# Minibinder substitutions against aminopyrimidine aminohydrolase

This site on aminopyrimidine aminohydrolase from Lactobacillaceae posed a problem of mixed chemistry. Its largely helical surface sets many acidic side chains among basic ones and small nonpolar patches, so a binder has to cover the patches without stranding the charges beside them.

Target sequence: MTNISNELFDIAQPVWNLSYQHPFITELAAGQLPIEKFRYYLKQDRYYLEQFGDLHEKIATLIDNPADKDILLVGAASMHDGETDIRSTMFQEIGITLDEIQQTPIAPTAYSYVTHMNYELTNGTTASAVAALLPCYWLYSEIGHRLIHEKSPVPIYQEWLDSYASTEFDTGTDQMIELVNHLGENADSAEQALIKDSFLKSSNYELNFWQMAYTMENWAS

Starting 67-residue minibinder: MDARYERLLQSDDPDVLIALYFDVADERKAFAAQHPEDDVDPEPYAVVKRLNRRLKATLAAILERLQ

Folding the sequences together gives this model.
Amino acid sequence: MTNISNELFDIAQPVWNLSYQHPFITELAAGQLPIEKFRYYLKQDRYYLEQFGDLHEKIATLIDNPADKDILLVGAASMHDGETDIRSTMFQEIGITLDEIQQTPIAPTAYSYVTHMNYELTNGTTASAVAALLPCYWLYSEIGHRLIHEKSPVPIYQEWLDSYASTEFDTGTDQMIELVNHLGENADSAEQALIKDSFLKSSNYELNFWQMAYTMENWAS
Amino acid sequence: MDARYERLLQSDDPDVLIALYFDVADERKAFAAQHPEDDVDPEPYAVVKRLNRRLKATLAAILERLQ
């Protein structure tokens, strides 16, 4: 029995190691990340997570197997519910206003990451579309568990870390790993390459998302 | 709309429940697009929260019918 997720994990390790060491992550855990970079991250993440949740539902329309479809719909509903609560709580705690949201354009990296996921939906296979979603679960779960023993002196940073080390997030991550293994079980070599490429691209976009937030990226002329 | 949702939620047919899920998901998407303030204003926040709860309840019903 072939578990493509083992290969996905292995090929992503070089880029995931860069994510673990990124100053956005290390300074957040240490309580040293400037708050304006975290505010910028939250506003970009608002856009990303809304699109990410919708993509689960879109991919689910392509799946006939009820158990596989259900994993995606549970993921969508959980993202909508959990992200609504986290965003509203954090926006109020940090004082993000509507004017601030409206004056912050979607950064090139956030736009490009969402574009990549939609490209896989339209031009890939169902398995490669799911693989595009998976690093946002799996890498974040790895970050959360690596840092679970940290206690950030900044309470909102600790709230962020805690959310990705939760049992609920672990369960969702495991279900998405199971899904990619089911969808890829009979993939030929061409489809396996698409799945791996999709996953690796999303893993690189996760790293770029930290860099986007850390530099407060904007459009060039 | 509340009465329609509650009636359809009681269906024994998982295809009816799947269609209901996507109806609620479409309503949520349209509302959120019209209310960018839903992260900072309690009135639209409460609407989004209610729609999120409906998505979760509809999925629980689907899972129950598929067992």

All structures, gains, losses and ties described here were computed rather than measured. Each variant was made from, and compared with, the best design up to that point, called the working design.

## 1. L66R

The prediction placed L66R below the working design. Binder L66, on helix 3, had rested against target P66, a nonpolar ring that probably offered little to a charged side chain. The variant could not be positioned reliably, so its contacts were unknown.

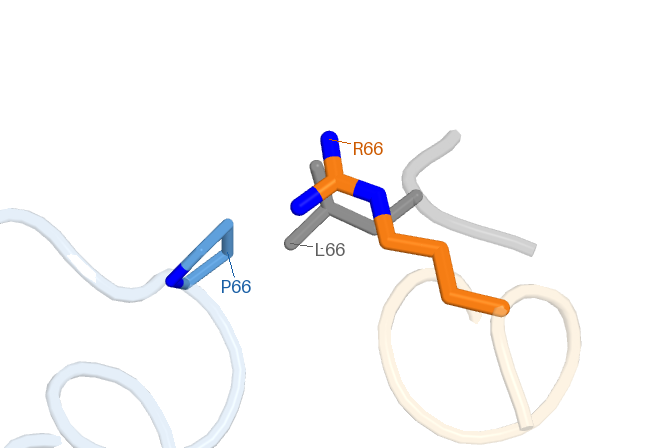
L66R laid onto the earlier pose near target P66, with the old side chain gray, the new one orange and the target blue. Dashes in these pictures mark polar contacts in a single prediction; the description keeps to bonds found in a majority of the models.

## 2. Y21I

Y21I was predicted to destabilize binding severely. The helix 2 tyrosine had hydrogen-bonded to target E57 and lain against E57 and L73. No dependable pose emerged for the variant, but isoleucine lacks both the hydroxyl and the ring, which plausibly explained the loss.

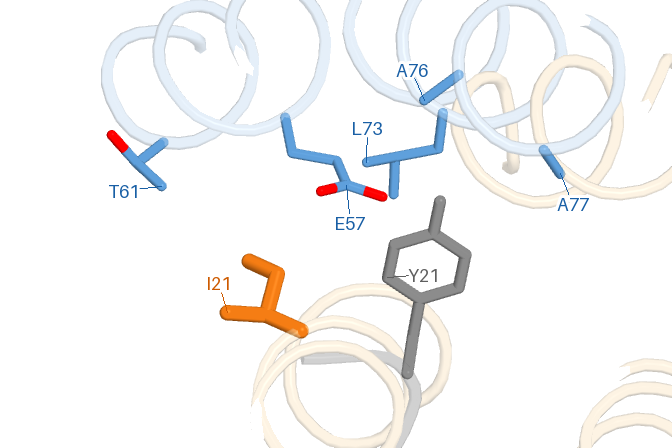
Y21I laid onto the earlier pose among target E57, T61, L73, A76 and A77.

## 3. D38Y

The modelled interface improved with D38Y, which was carried forward. This binder loop position traded a salt bridge with target R46 for hydrogen bonds to target E50 and R87. Tyrosine's reach, and a hydroxyl that can both donate and accept, probably suited this oppositely charged pair. Binder R28 lost its hydrogen bond to target H80.

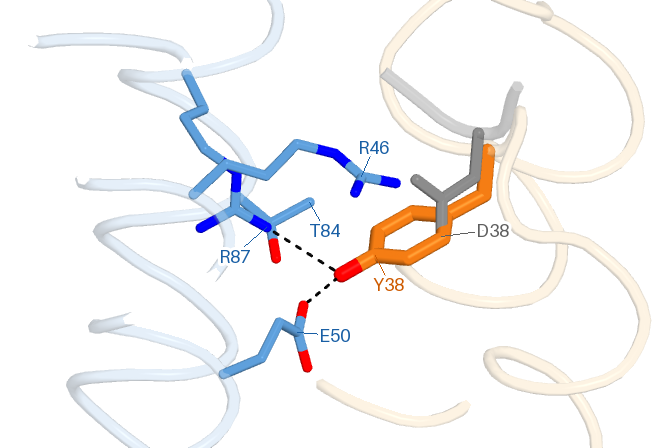
D38Y with target R46, E50, T84 and R87.

## 4. D39A/L51K

D39A/L51K was expected to bind less tightly than the working design. In the binder loop, D39 had formed salt bridges with target R46 and R87, whereas alanine only grazed the surface, and the pose shifted. Binder position 51, on helix 3, made no lasting contact with either side chain. The lost bridges were thus the likelier cause, though neither substitution was tested alone.

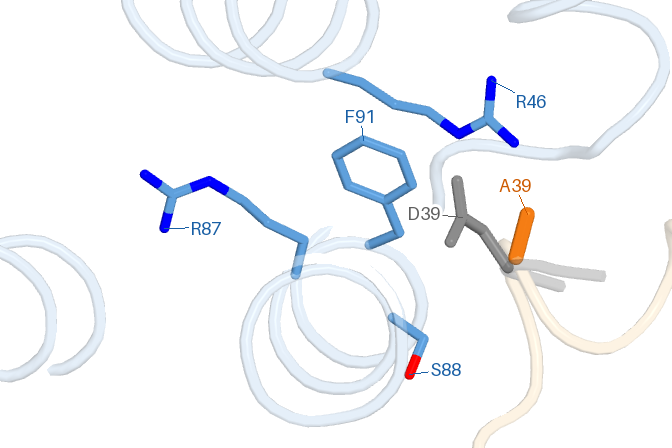
D39A with target R46, R87, S88 and F91.

## 5. F22N/P36Y

According to the prediction, F22N/P36Y bound far worse than the working design. Binder F22, on helix 2, had covered target E57, T61 and L73, while the backbone of loop residue P36 had hydrogen-bonded to target R46. With no trustworthy pose for the variant, lost packing could not be distinguished from a disturbed loop.

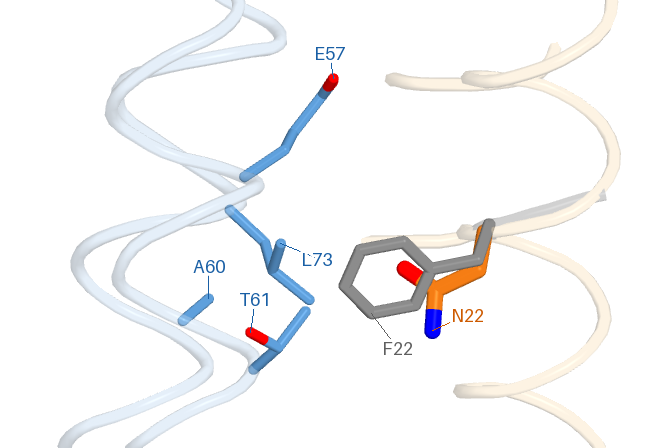
F22N laid onto the earlier pose beside target E57, A60, T61 and L73.

## 6. F22V/N52T

The calculation put F22V/N52T far below the working design and left its placement uncertain. Besides removing the F22 ring, it replaced the helix 3 asparagine that had hydrogen-bonded to the backbone of target H80. Threonine may have been too short to keep that bond, but the pair did not isolate either effect.

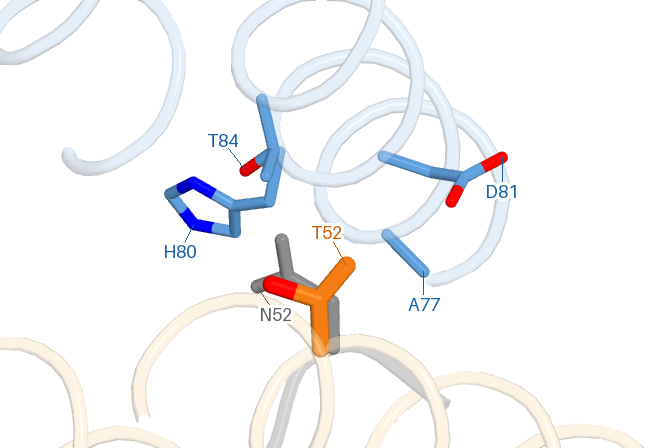
N52T with target A77, H80, D81 and T84.

## 7. R28M

The computed verdict on R28M was weaker binding. Methionine on helix 2 preserved packing against target H80 but gave up arginine's salt bridge to target E50 and hydrogen bond to T84. A new bridge from binder K29 to target E57 apparently did not compensate.

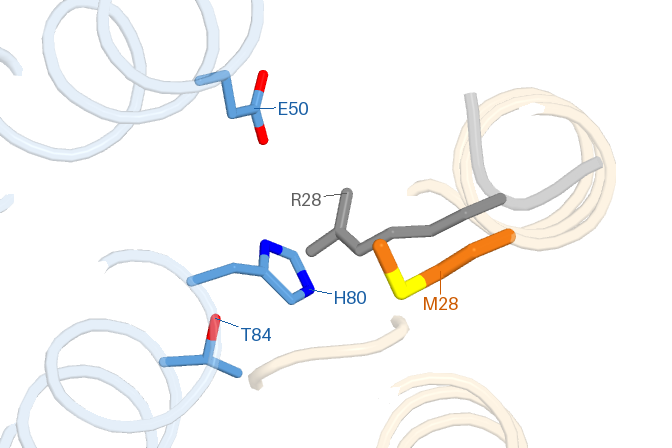
R28M with target E50, H80 and T84.

## 8. Y21S/L66Y

The predicted interface of Y21S/L66Y was worse than that of the working design. Serine kept none of Y21's contacts, and neighbouring binder F22 lost its packing against target E57 and T61. The new Y66 settled against target P66, which leucine by then only brushed. Loss of Y21 seemed the likelier cause, although this pair suffered less than Y21I had.

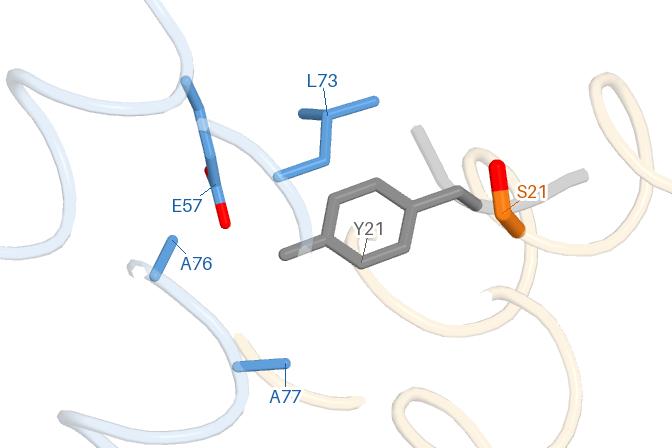
Y21S with target E57, L73, A76 and A77.

## 9. L59F

L59F was expected to loosen binding. On helix 3, leucine had touched target L73 and V74, whereas phenylalanine met V74 and A77. The larger ring may have fitted this nonpolar patch less well, even though binder Y21 gained a hydrogen bond to the backbone of target A77.

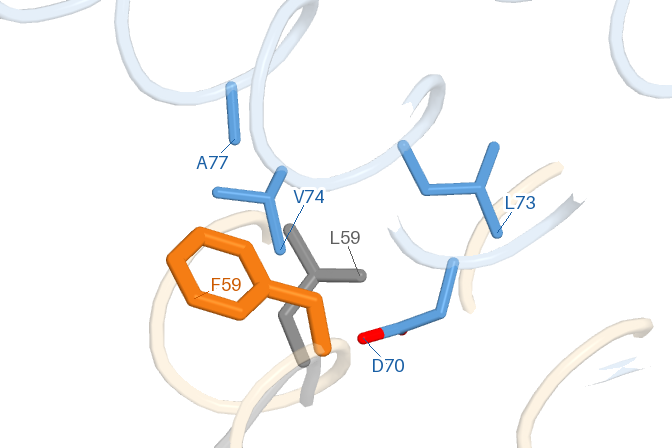
L59F with target D70, L73, V74 and A77.

## 10. K49Y

In the prediction, K49Y bound worse than the working design. The helix 3 lysine had formed salt bridges with target D81 and D85, while tyrosine found no stable partner. This acidic pair appeared to favor a positive charge.

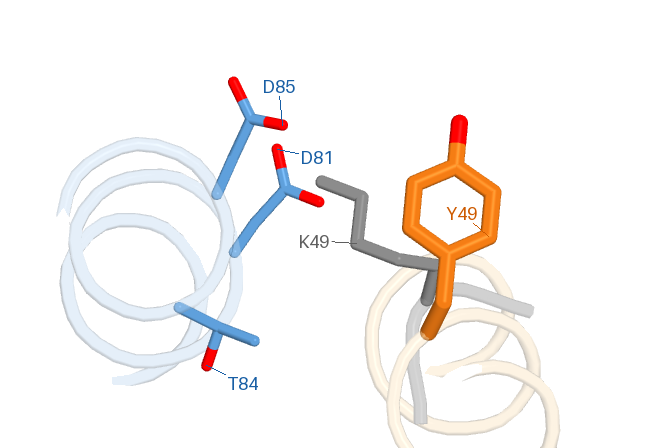
K49Y with target D81, T84 and D85.

## 11. I18R

Modelling placed I18R far above the working design, and it was kept. Isoleucine on helix 2 had scarcely reached target K69, but arginine formed a salt bridge with target D70. Along the same helix, binder Y21 gained a hydrogen bond to the backbone of target A77, and binder F22 and A25 gained packing against target A60 and E57, respectively. The new contact may have seated the whole helix better.

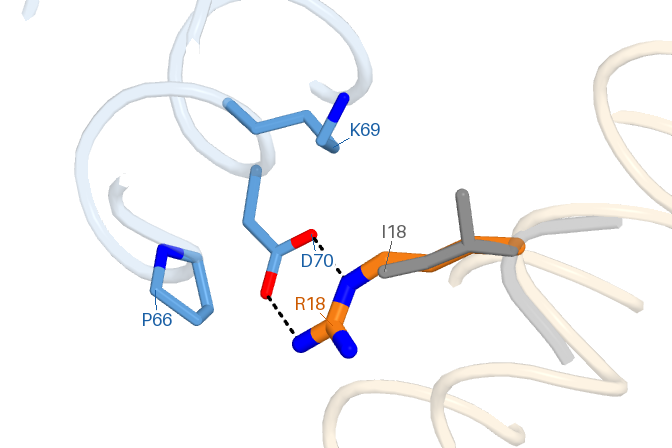
I18R with target P66, K69 and D70.

## 12. Y45L/L59V

Y45L/L59V was predicted to stabilize binding, and both helix 3 substitutions were carried forward. L45 still touched target S88 but lost tyrosine's contacts with target T84 and D85. V59 stayed against target L73 and V74, and binder L55 gained contact with target A77. Smaller side chains may have let the helix settle, though neither substitution could be credited alone.

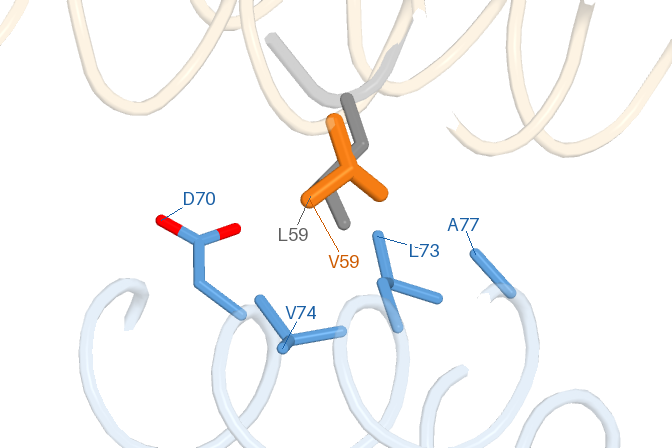
L59V with target D70, L73, V74 and A77.

## 13. F22Q

The computed interface of F22Q was about as good as the working design's, and F22 stayed. Glutamine exchanged packing against target E57, A60, T61 and L73 for a hydrogen bond to the E57 backbone, while binder Y21 gained packing on target A77. The ring therefore seemed replaceable, at least in this background.

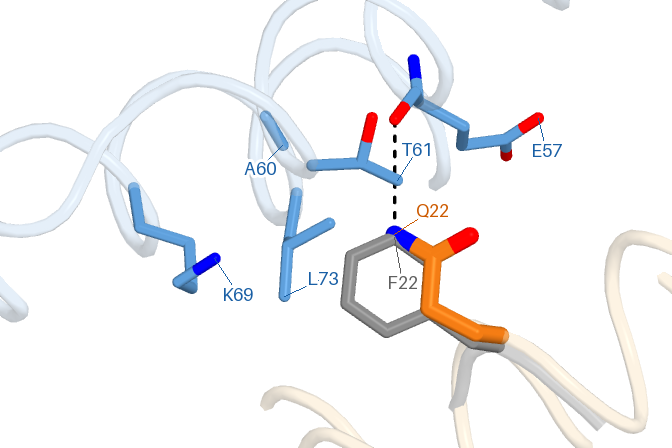
F22Q with target E57, A60, T61, K69 and L73.

## 14. R18Y/V40A

R18Y/V40A was expected to bind about as well as the working design and was not adopted. Y18 replaced the salt bridge to target D70 with a hydrogen bond and lay against target K69, D70 and L73. In the loop, A40 touched target T97 and L98, where valine had reached F91, L98 and I101. Both substitutions may have been neutral, or their effects may have cancelled.

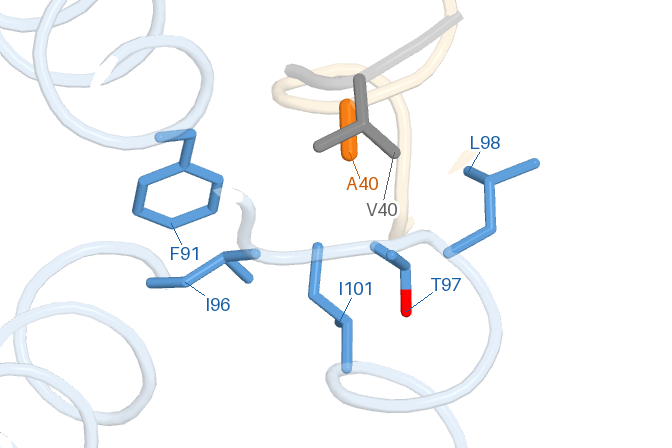
V40A with target F91, I96, T97, L98 and I101.

## 15. N52L

According to the prediction, N52L bound far worse than the working design. Asparagine had hydrogen-bonded to target T84 and the H80 backbone, while leucine, similar in size but nonpolar, held no consistent contact. The binder shifted, and its R28 lost its bonds to target E50 and T84. The amide probably helped fix the pose.

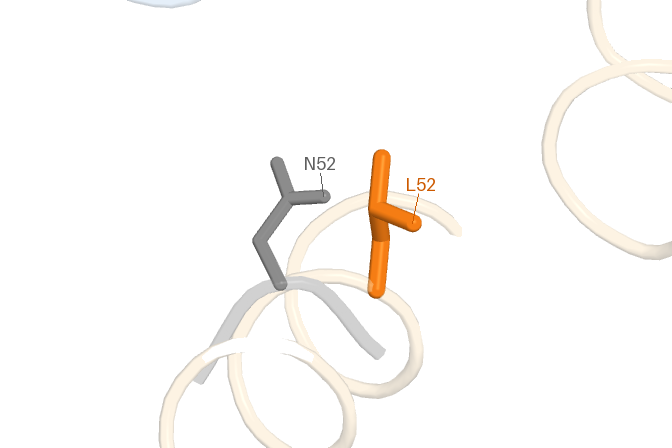
N52L with the old binder laid onto the new pose and no target residue near enough to draw.

## 16. E37D

The calculation put E37D roughly level with the working design, so E37 stayed. The shorter loop side chain kept contact with target L98 and added a salt bridge to target R46 and a hydrogen bond to Q102. Binder R28 lost its bond to target T84. These contacts did not clearly explain the tie.

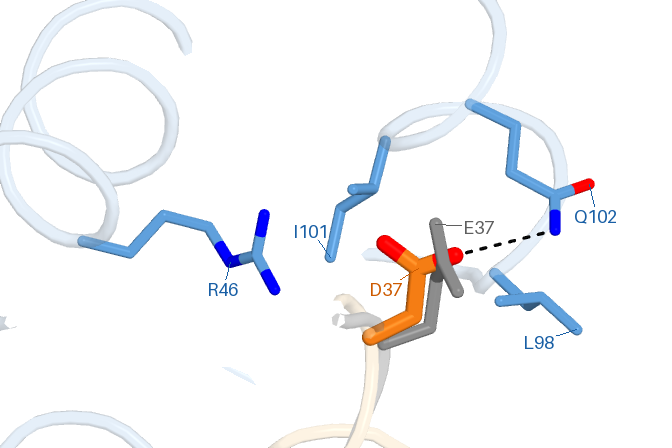
E37D with target R46, L98, I101 and Q102.

## 17. K29R

K29R was predicted to be about neutral for binding and was not kept. Lysine on helix 2 had leaned on target D54, and arginine added salt bridges to target D54 and E57. Continued repulsion from target K58 and loss of binder R28's bond to target T84 may have limited the benefit.

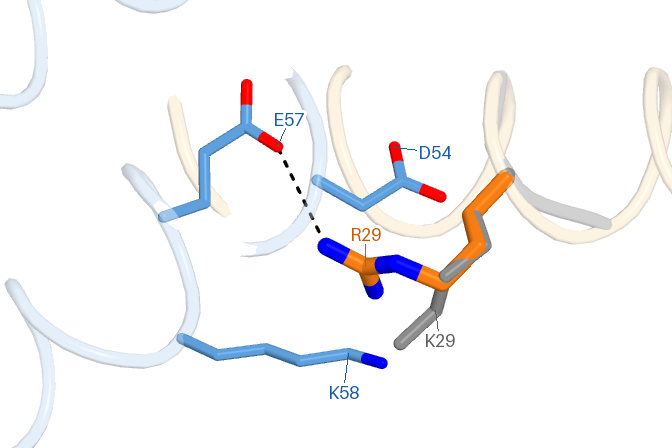
K29R with target D54, E57 and K58.

## The final design and what the target favors

The best design was variant 12, carrying I18R/D38Y/Y45L/L59V. Its predicted binding was far better than the starting design's, and its interface was modelled with confidence.

Final sequence: MDARYERLLQSDDPDVLRALYFDVADERKAFAAQHPEYDVDPEPLAVVKRLNRRLKATVAAILERLQ

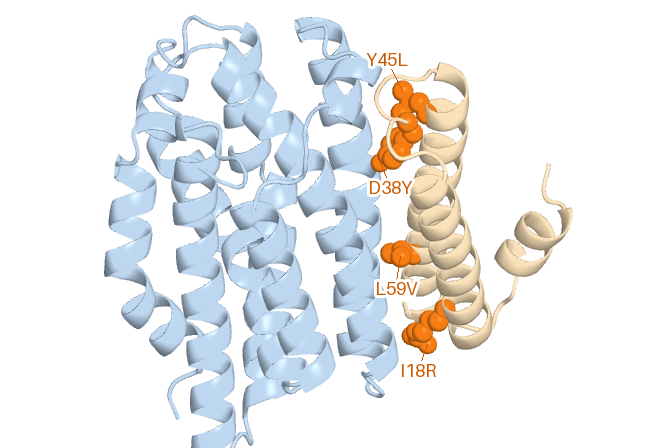
The final complex, with the target pale blue, the binder pale orange and the side chains changed from the start as orange spheres.

The predictions depended most on binder Y21, with its ring and hydroxyl against target E57 and L73, and binder N52, with its amide at target H80 and T84. They favored an arginine at binder position 18 reaching target D70, with tyrosine a possible alternative, and a tyrosine at 38 spanning target E50 and R87. They also favored complementary charges: binder R28 against target E50, binder K49 against target D85 and, less certainly, binder D39 against target R46 and R87.

At binder position 59, a modest aliphatic side chain suited target L73 and V74, with valine favored in combination with binder L45. Extra salt bridges from binder positions 29 and 37 brought no predicted gain. The predictions argued against phenylalanine at 59, arginine at 66, removing the charges at 28 or 49 and, above all, aliphatic replacements at 21 or 52.